# Minibinder mutations against a Pseudoxanthomonas DUF3293 protein

The binder covers a stretch of strands, with neighboring loops and helices, on a DUF3293 domain-containing protein from Pseudoxanthomonas. This surface mixes aromatic and aliphatic side chains with polar and charged ones. The binder, 63 residues long, meets it with an N-terminal loop and helices 1 and 3. All structures and changes in binding described here are computed, and none is measured.

Target sequence: MYAPGVTRDDAAMADHRAPADGTGLGEVPEAERARLATAWAAAHYFVTVGRQEWLFRTGMTAPDVERQVMASRYLFITAWNPPPGDAPRHVNDAAQERLHARLHTLGLAFHPALGCNNQGGMVEHGCLVLDATREQADALAREFGQGGTLFWHADAPVRLRMMWPRPPQADGDPYTDWVG

Starting binder sequence: MSRFTPEEIERLVDAAVRFAARQGLPLTREEARRIVEGAARGDEEAEQRLFAVFDGYYESLEQ

Predicted structure:
């Protein structure tokens, strides 16, 4: 959706198209950051467990999800569509494979998940990651060029976590954290 | 052009039916499929209907 990030990649290795390292995030205009936060707060998110989808969204607790996948902390993250966005399916799938490999390296369990926004019927594949620390969540978001994640503690409402300082246009949603 | 795979469509149809049932909304699988497939093509009315089913799920959790 935005200008491409700078990618460091070892072409001689089995390394895949590395996502933007966060460089493309800096090119997102402040008004667009606010609009994205509003859109992502309104989106629906699903985790697949036992061949069924379990719904979650910002501002609500997620008791059905938490009953299916017990953890202290939950992170929804995708590797799809880092700035400039609108990447081809195969590029997005390769990025998601790199995210999976990264999660395995970190020793973090995860389940397949989807984000479904209300523009153009868009579906973005991601992961519901169990027990990542806040610091791991932020590092992963930056590594994969993602402007936002969902991050929450069990029994607490799901929170949207935006990887920018709060722009002036933000709507003040109490469940959105602007972390820079 | 749909960005949903056939498998993604089936899972969303399953989810829509299950979430509608939880809130007592009569939604047949055929209706759910039309809504999901419409949303996958970018049909705004279908998207709104699908999101209404999902939004209603959250209200049912408060019961």
């Amino acid at each position: 959706m935005y200008a491409p990030g700078v990618t460091r990649d070892d072409a001689a290795m089995a390394d895949h198209r590395a996502p933007a390292d966060g460089t493309g995030l800096g090119e997102v205009p402040e008004a667009e950051r606010a609009r994205l936060a509003t859109a992502w707060a309104a989106a629906h998110y699903f985790v697949t467990v036992g061949r069924q989808e379990w719904l979650f969204r910002t501002g609500m607790t997620a008791p059905d999800v938490e009953r299916q996948v017990m953890a202290s902390r939950y992170l929804f993250i995708t590797a799809w569509n880092p700035p400039p966005g609108d990447a081809p399916r195969h590029v997005n799938d390769a990025a998601q494979e790199r995210l999976h490999a990264r999660l395995h390296t970190l020793g973090l369990a995860f389940h397949p998940a989807l984000g479904c926004n209300n523009q153009g019927g868009m579906v973005e594949h991601g992961c519901l990651v169990l027990d990542a620390t806040r610091e791991q969540a932020d590092a992963l978001a930056r590594e994969f060029g993602q402007g936002g994640t969902l991050f929450w503690h069990a029994d607490a409402p799901v929170r949207l976590r935006m990887m920018w300082p709060r722009p002036p246009q933000a709507d003040g949603d109490p469940y959105t954290d602007w972390v820079g | 052009m749909s960005r949903f795979t056939p498998e993604e469509i089936e899972r969303l149809v399953d989810a829509a039916v299950r979430f509608a049932a939880r809130q007592g909304l009569p939604l047949t699988r055929e209706e759910a499929r039309r809504i999901v497939e419409g949303a996958a093509r970018g049909d705004e009315e279908a998207e709104q209907r699908l999101f209404a089913v999902f939004d209603g799920y959250y209200e049912s959790l408060e019961q």

Each round mutates the incumbent, the best design so far, and is judged against it. Mutations always refer to binder residues.

## Round 1: Y58→R

Binding after Y58→R is predicted to be sharply reduced. In helix 3, Y58 lies against the target's H44, L55, F56, R57 and M60 and hydrogen bonds to the backbone of F56 and R57. The variant has no reliable pose, but a positive charge plausibly suits this partly hydrophobic site poorly, especially beside the target's R57.

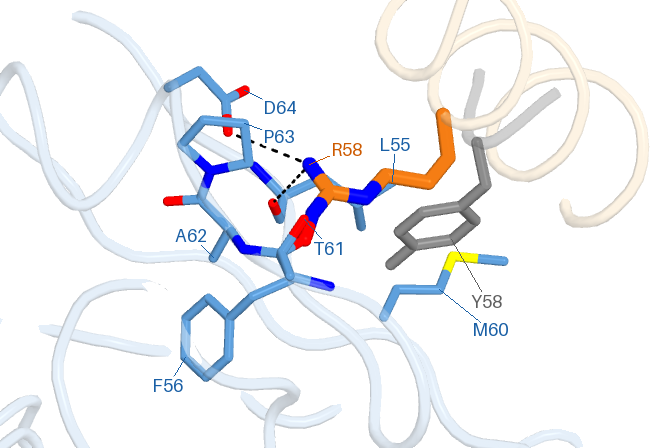
Y58→R near target L55, F56, M60 and D64, with the old side chain gray, the new one orange and target residues blue. In every panel, a dashed line is a polar contact in that particular model; the text counts only contacts that most of the models share.

## Round 2: R18→T

The R18→T variant is expected to be a weaker binder than the incumbent. From helix 1, R18 rests on the target's Q52 and hydrogen bonds to the backbone of E53. Threonine is probably too short to do either, though the variant cannot be placed with confidence.

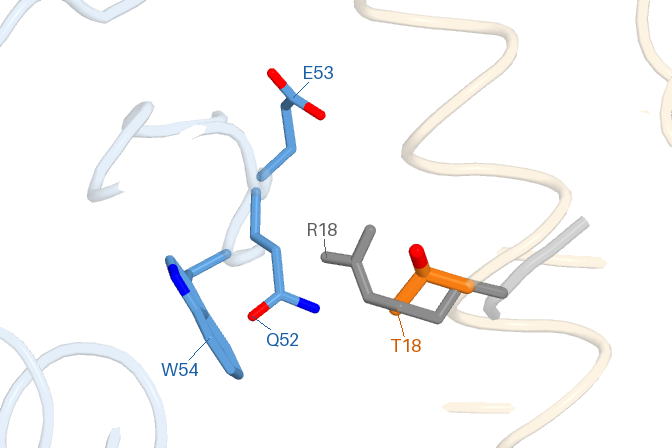
R18→T beside target Q52, E53 and W54.

## Round 3: R11→N

Following R11→N, the modelled complex shows impaired binding. R11, also in helix 1, packs against the target's T48 and E53 and forms a salt bridge with the latter. The new pose is uncertain, but asparagine offers neither the charge nor the long packing surface.

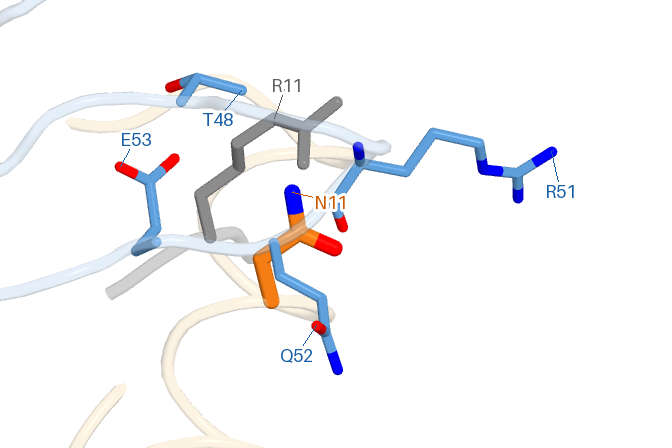
R11→N among target T48, R51, Q52 and E53.

## Round 4: R22→A

Of the incumbent and the R22→A variant, the better predicted binder is the incumbent. Alanine gives up the salt bridge from helix 1 to the target's D64 and makes no lasting contact. Binder E62 gains packing on target M60, apparently too little to compensate.

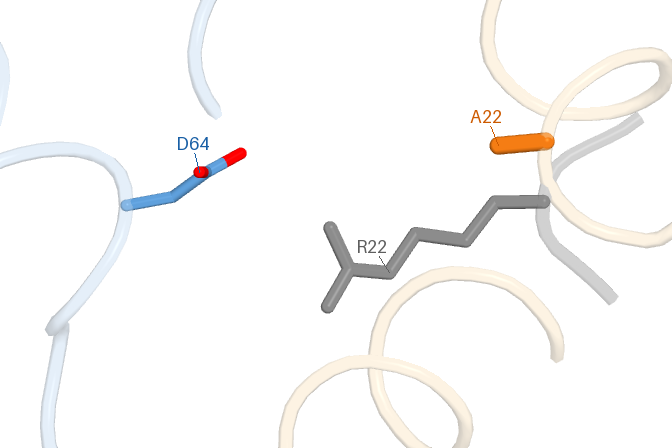
R22→A opposite target D64.

## Round 5: F4→Y + R18→Y + Y57→R + Y58→D

With these mutations, computed binding falls steeply. In the incumbent, loop residue F4 covers the target's G121 and V123, while Y57 packs on target L55 and hydrogen bonds to D64. The contacts of R18 and Y58 are also at stake. Replacing both helix 3 tyrosines with charged residues may be costly, but no dependable pose emerges and no single mutation can be blamed.

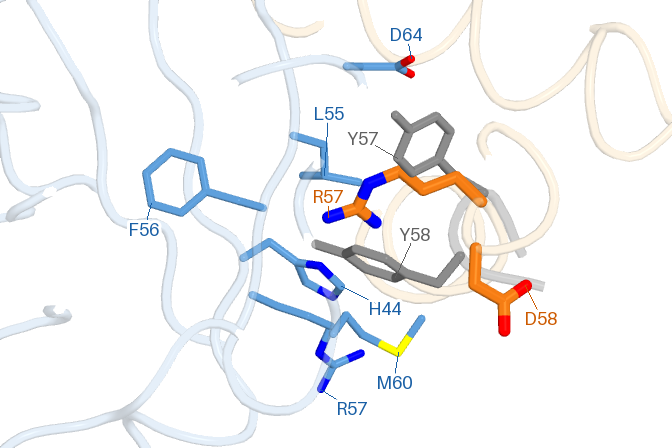
Y57→R and Y58→D, overlaid on the earlier design's pose, near target H44, L55, R57, M60 and D64.

## Round 6: L12→E + F19→W + Y57→R + L61→F

This variant is predicted to be much the weaker binder, and its placement is unresolved. Beforehand, F19 packs on the target's F46 and L55, L61 only grazes D64, and L12 has no consistent target contact. Y57→R recurs from the previous round, but its effect cannot be separated from the added bulk and acidic charge elsewhere.

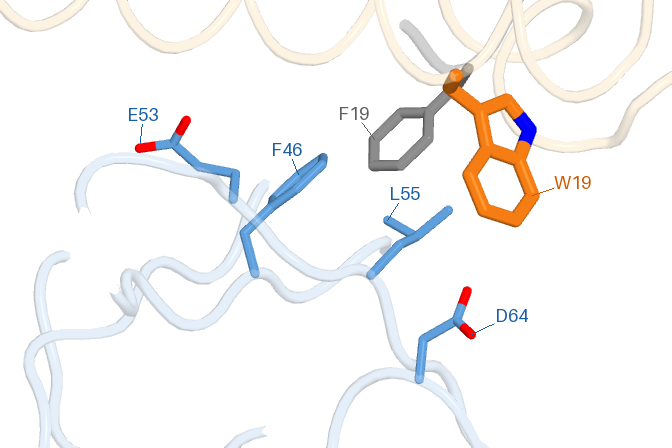
F19→W, overlaid on the earlier design's pose, near target F46, E53, L55 and D64.

## Round 7: E8→Q

After E8→Q, the complex shows poorer predicted binding. E8 in helix 1 forms a salt bridge with the target's R89, and both packs against and hydrogen bonds to H125. Glutamine keeps the size but drops the charge, which suggests that the charge matters, although there is no trustworthy pose to check.

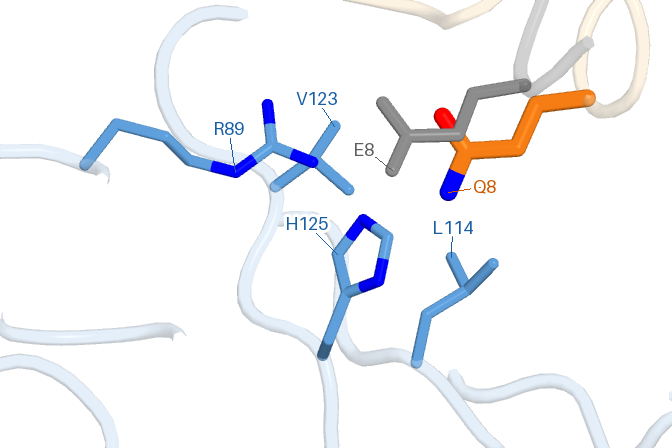
E8→Q near target R89, V123 and H125.

## Round 8: R11→F

Between the incumbent and the R11→F variant, the prediction favors the variant by a wide margin. Phenylalanine gives up the salt bridge to the target's E53 and the packing on T48, and lies against F46, E53 and L114. Nearby, binder E8 shifts its packing from target H125 to V123, and binder D14 comes close to the like-charged E53.

The likely gain is burial of the hydrophobic F46 and L114, which arginine does not cover and asparagine is poorly suited to. A salt bridge on an exposed surface competes with water and can be worth less than such packing. R11→F is carried forward.

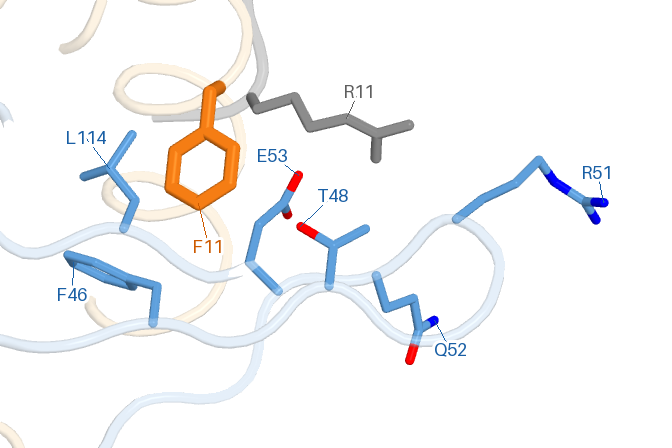
R11→F among target F46, T48, E53 and L114.

## Round 9: Y58→L

Binding after Y58→L is predicted to improve. Leucine keeps the packing on the target's L55, R57 and M60, while losing contact with H44 and F56, backbone hydrogen bonds included. Elsewhere, binder L12 settles onto target F46 and C116, and binder T5 onto R89.

Together with the arginine result, this suggests that the site needs an uncharged, hydrophobic side chain more than those hydrogen bonds. Leucine also favors helices and may let the binder seat differently. It joins the incumbent.

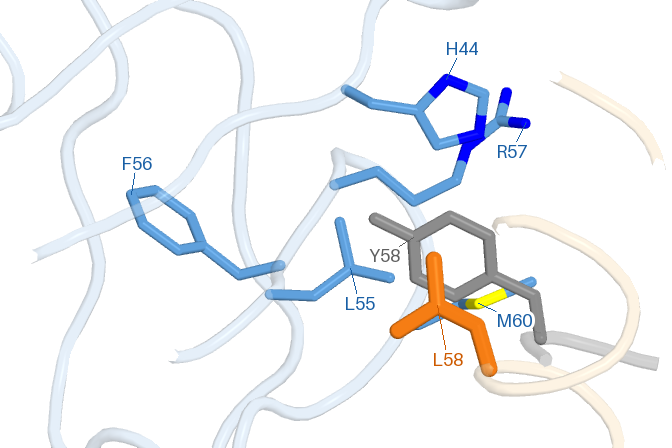
Y58→L beside target H44, L55, F56, R57 and M60.

## Round 10: L58→V

The L58→V variant is the weaker binder in the prediction. Valine touches the same target residues, L55, R57 and M60, but binder L12 loses its packing on F46 and binder D55 its packing on H44. Shorter and β-branched, valine may fill the site less well and suit the helix less.

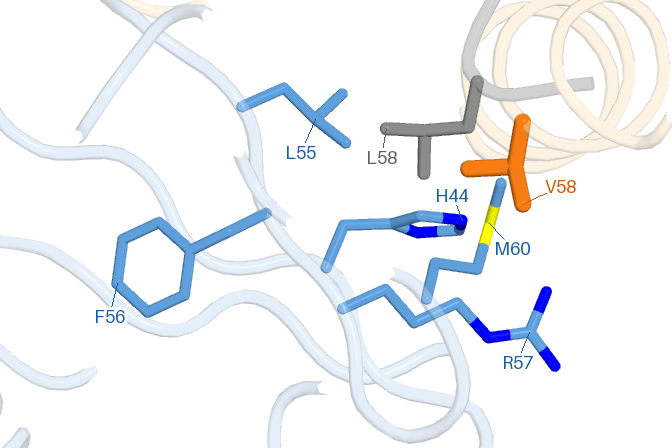
L58→V beside target L55, R57 and M60.

## Round 11: F4→W + F19→M + R22→E + E47→T

Following these mutations, the modelled complex shows improved binding. W4 keeps the loop's contact with the target's G121 and V123, exchanges M122 for C116, and adds a hydrogen bond to the G121 backbone, which phenylalanine's ring cannot donate. M19 covers target F46 and L55 as F19 did. In helix 3, T47 packs on target N118, whereas E47 hydrogen bonded to the G121 backbone.

E22 makes no persistent contact. By now R22 only brushes target Q52 and W54, so it probably has less to lose than in round 4. Binder R18 trades a salt bridge with target E53 for a bond to its backbone. All four mutations are carried forward, and the credit cannot be divided among them.

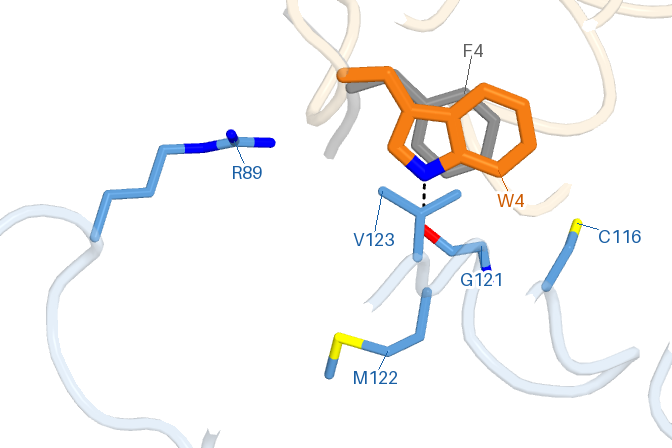
F4→W near target C116, G121, M122 and V123.

## Round 12: R18→Q

Of the incumbent and the R18→Q variant, the incumbent is expected to bind better. Glutamine holds neither the packing on the target's Q52 nor the bond to the E53 backbone. As with threonine, the inference is that arginine's reach and guanidinium group are needed here.

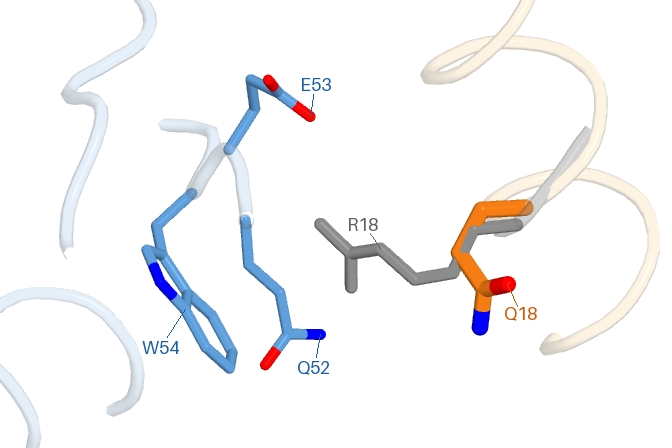
R18→Q beside target Q52, E53 and W54.

## Round 13: L12→K + D14→P + R18→K + E59→P

Predicted binding after these mutations is greatly reduced, with no credible pose. Lysines replace L12, which packs on the target's F46, and R18. Prolines replace D14, near target E53, and E59, at the fringe of target M60. Prolines in helices 1 and 3 could disturb the fold itself, though none of these mutations is tested alone.

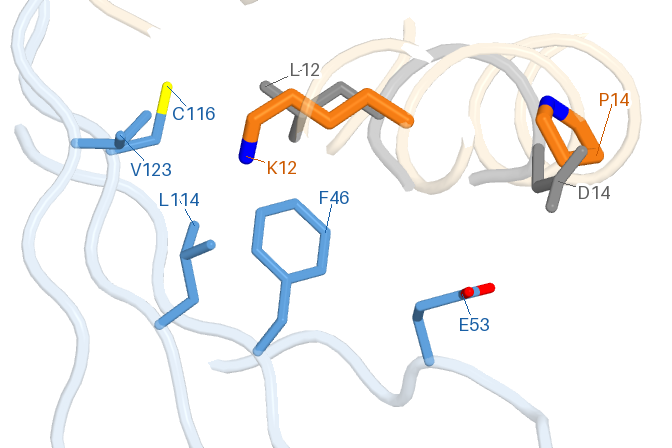
L12→K and D14→P, overlaid on the earlier design's pose, near target F46, E53, L114 and C116.

## Round 14: E8→D + F11→R + R18→M + F54→N

This variant is computed to be a far weaker binder. It shortens E8, reverses the gain at position 11, removes the guanidinium of R18, and puts a small polar residue where F54 packs on the target's H44, F46 and L55. Any of these could contribute, and the pose is too uncertain to tell them apart.

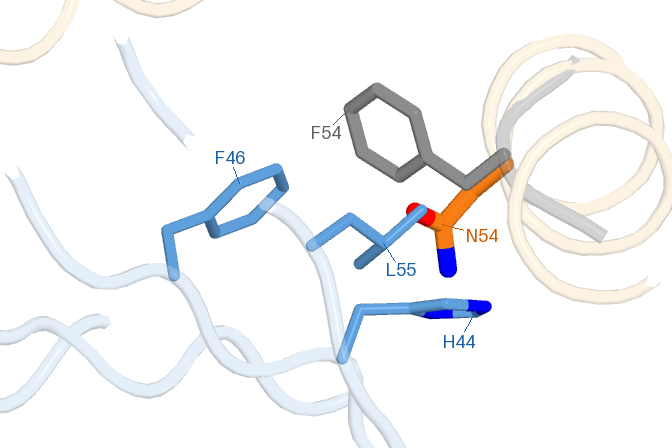
F54→N, overlaid on the earlier design's pose, near target H44, F46 and L55.

## Round 15: D14→N

Following D14→N, the complex shows essentially unchanged predicted binding. Asparagine removes the like-charge pairing with the target's E53 and makes only glancing contact with it. That repulsion seems to cost little, and D14 stays.

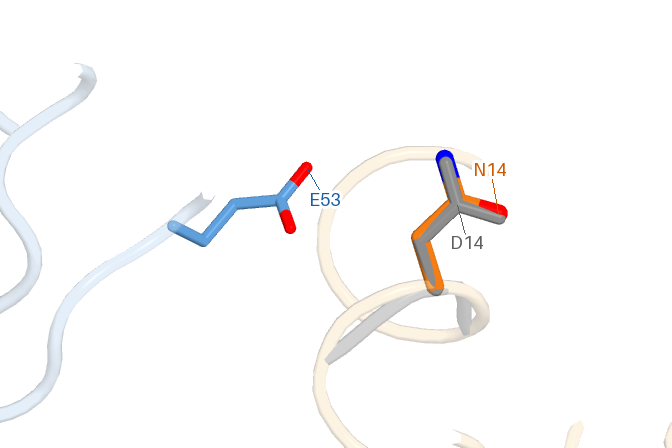
D14→N beside target E53.

## Round 16: E62→H

Of the incumbent and the E62→H variant, neither is clearly the better predicted binder. At the end of helix 3, histidine keeps the packing on the target's M60 and the hydrogen bond to T61, and adds a bond to the T61 backbone. Binder L61 meanwhile loses its packing on target P63. The changes may cancel, and E62 stays.

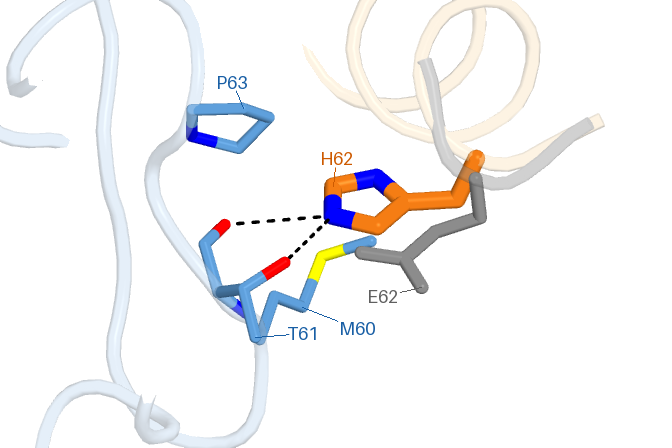
E62→H near target M60, T61 and P63.

## Round 17: F11→H

Binding after F11→H is predicted to drop sharply. Histidine packs on the target's E53 and hydrogen bonds to it, but loses F46 and L114. Binder R3 also loses a backbone hydrogen bond to target R89. A ring alone appears insufficient: as with arginine and asparagine, a polar side chain here fares worse than phenylalanine.

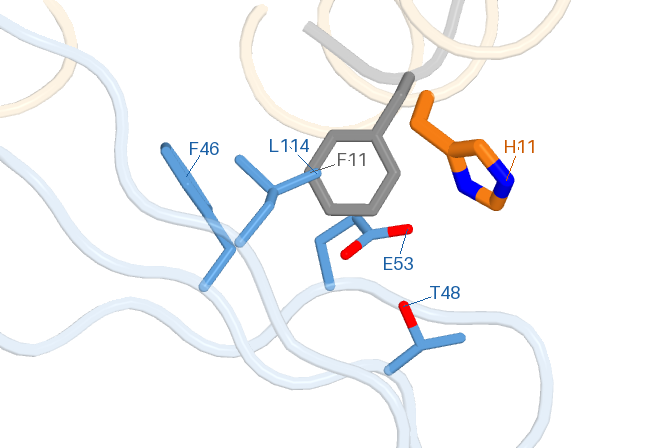
F11→H among target F46, T48, E53 and L114.

## The final design and what the target wants

The best design is the round 11 variant, which carries F4→W + R11→F + F19→M + R22→E + E47→T + Y58→L. Its modelled interface is confident, and it is predicted to bind far better than the starting design.

Final binder sequence: MSRWTPEEIEFLVDAAVRMAAEQGLPLTREEARRIVEGAARGDEEATQRLFAVFDGYLESLEQ

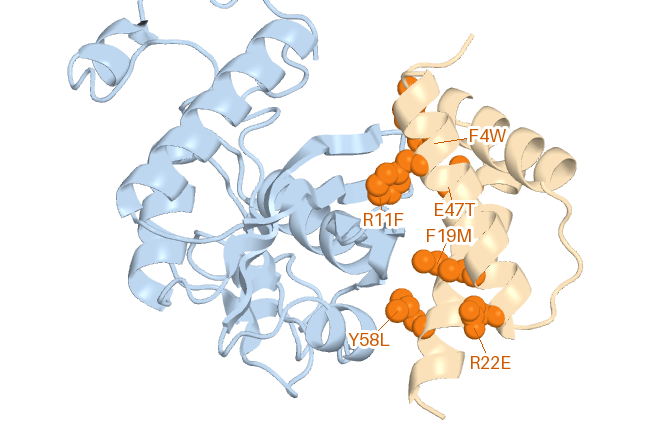
The final complex, with the target pale blue, the binder pale orange and side chains that differ from the start as orange spheres.

The predictions favor hydrophobic cover of the target's strands. The clearest cases are phenylalanine at binder position 11, over target F46 and L114, and leucine at 58, against target L55, R57 and M60. Binder L12, A15, M19, F51 and F54 extend this cover across target H44, F46, L55 and C116, and W4 lies over G121 and V123, though none of these is tested alone.

Around that core, the predictions favor glutamate at binder position 8, facing target R89 and H125, and arginine at 18, reaching Q52 and the E53 backbone. Binder D55 and Y57 keep their polar contacts with target H44, R57 and D64. Positions 14 and 62 tolerate the substitutions tried, and the value of arginine at 22 seems to depend on whether it reaches target D64.

They disfavor polar residues at 11, arginine or valine at 58, loss of the charge at 8 and shorter neutral side chains at 18. Prolines within the helices and arginine at 57 are suspect, but appear only in combinations.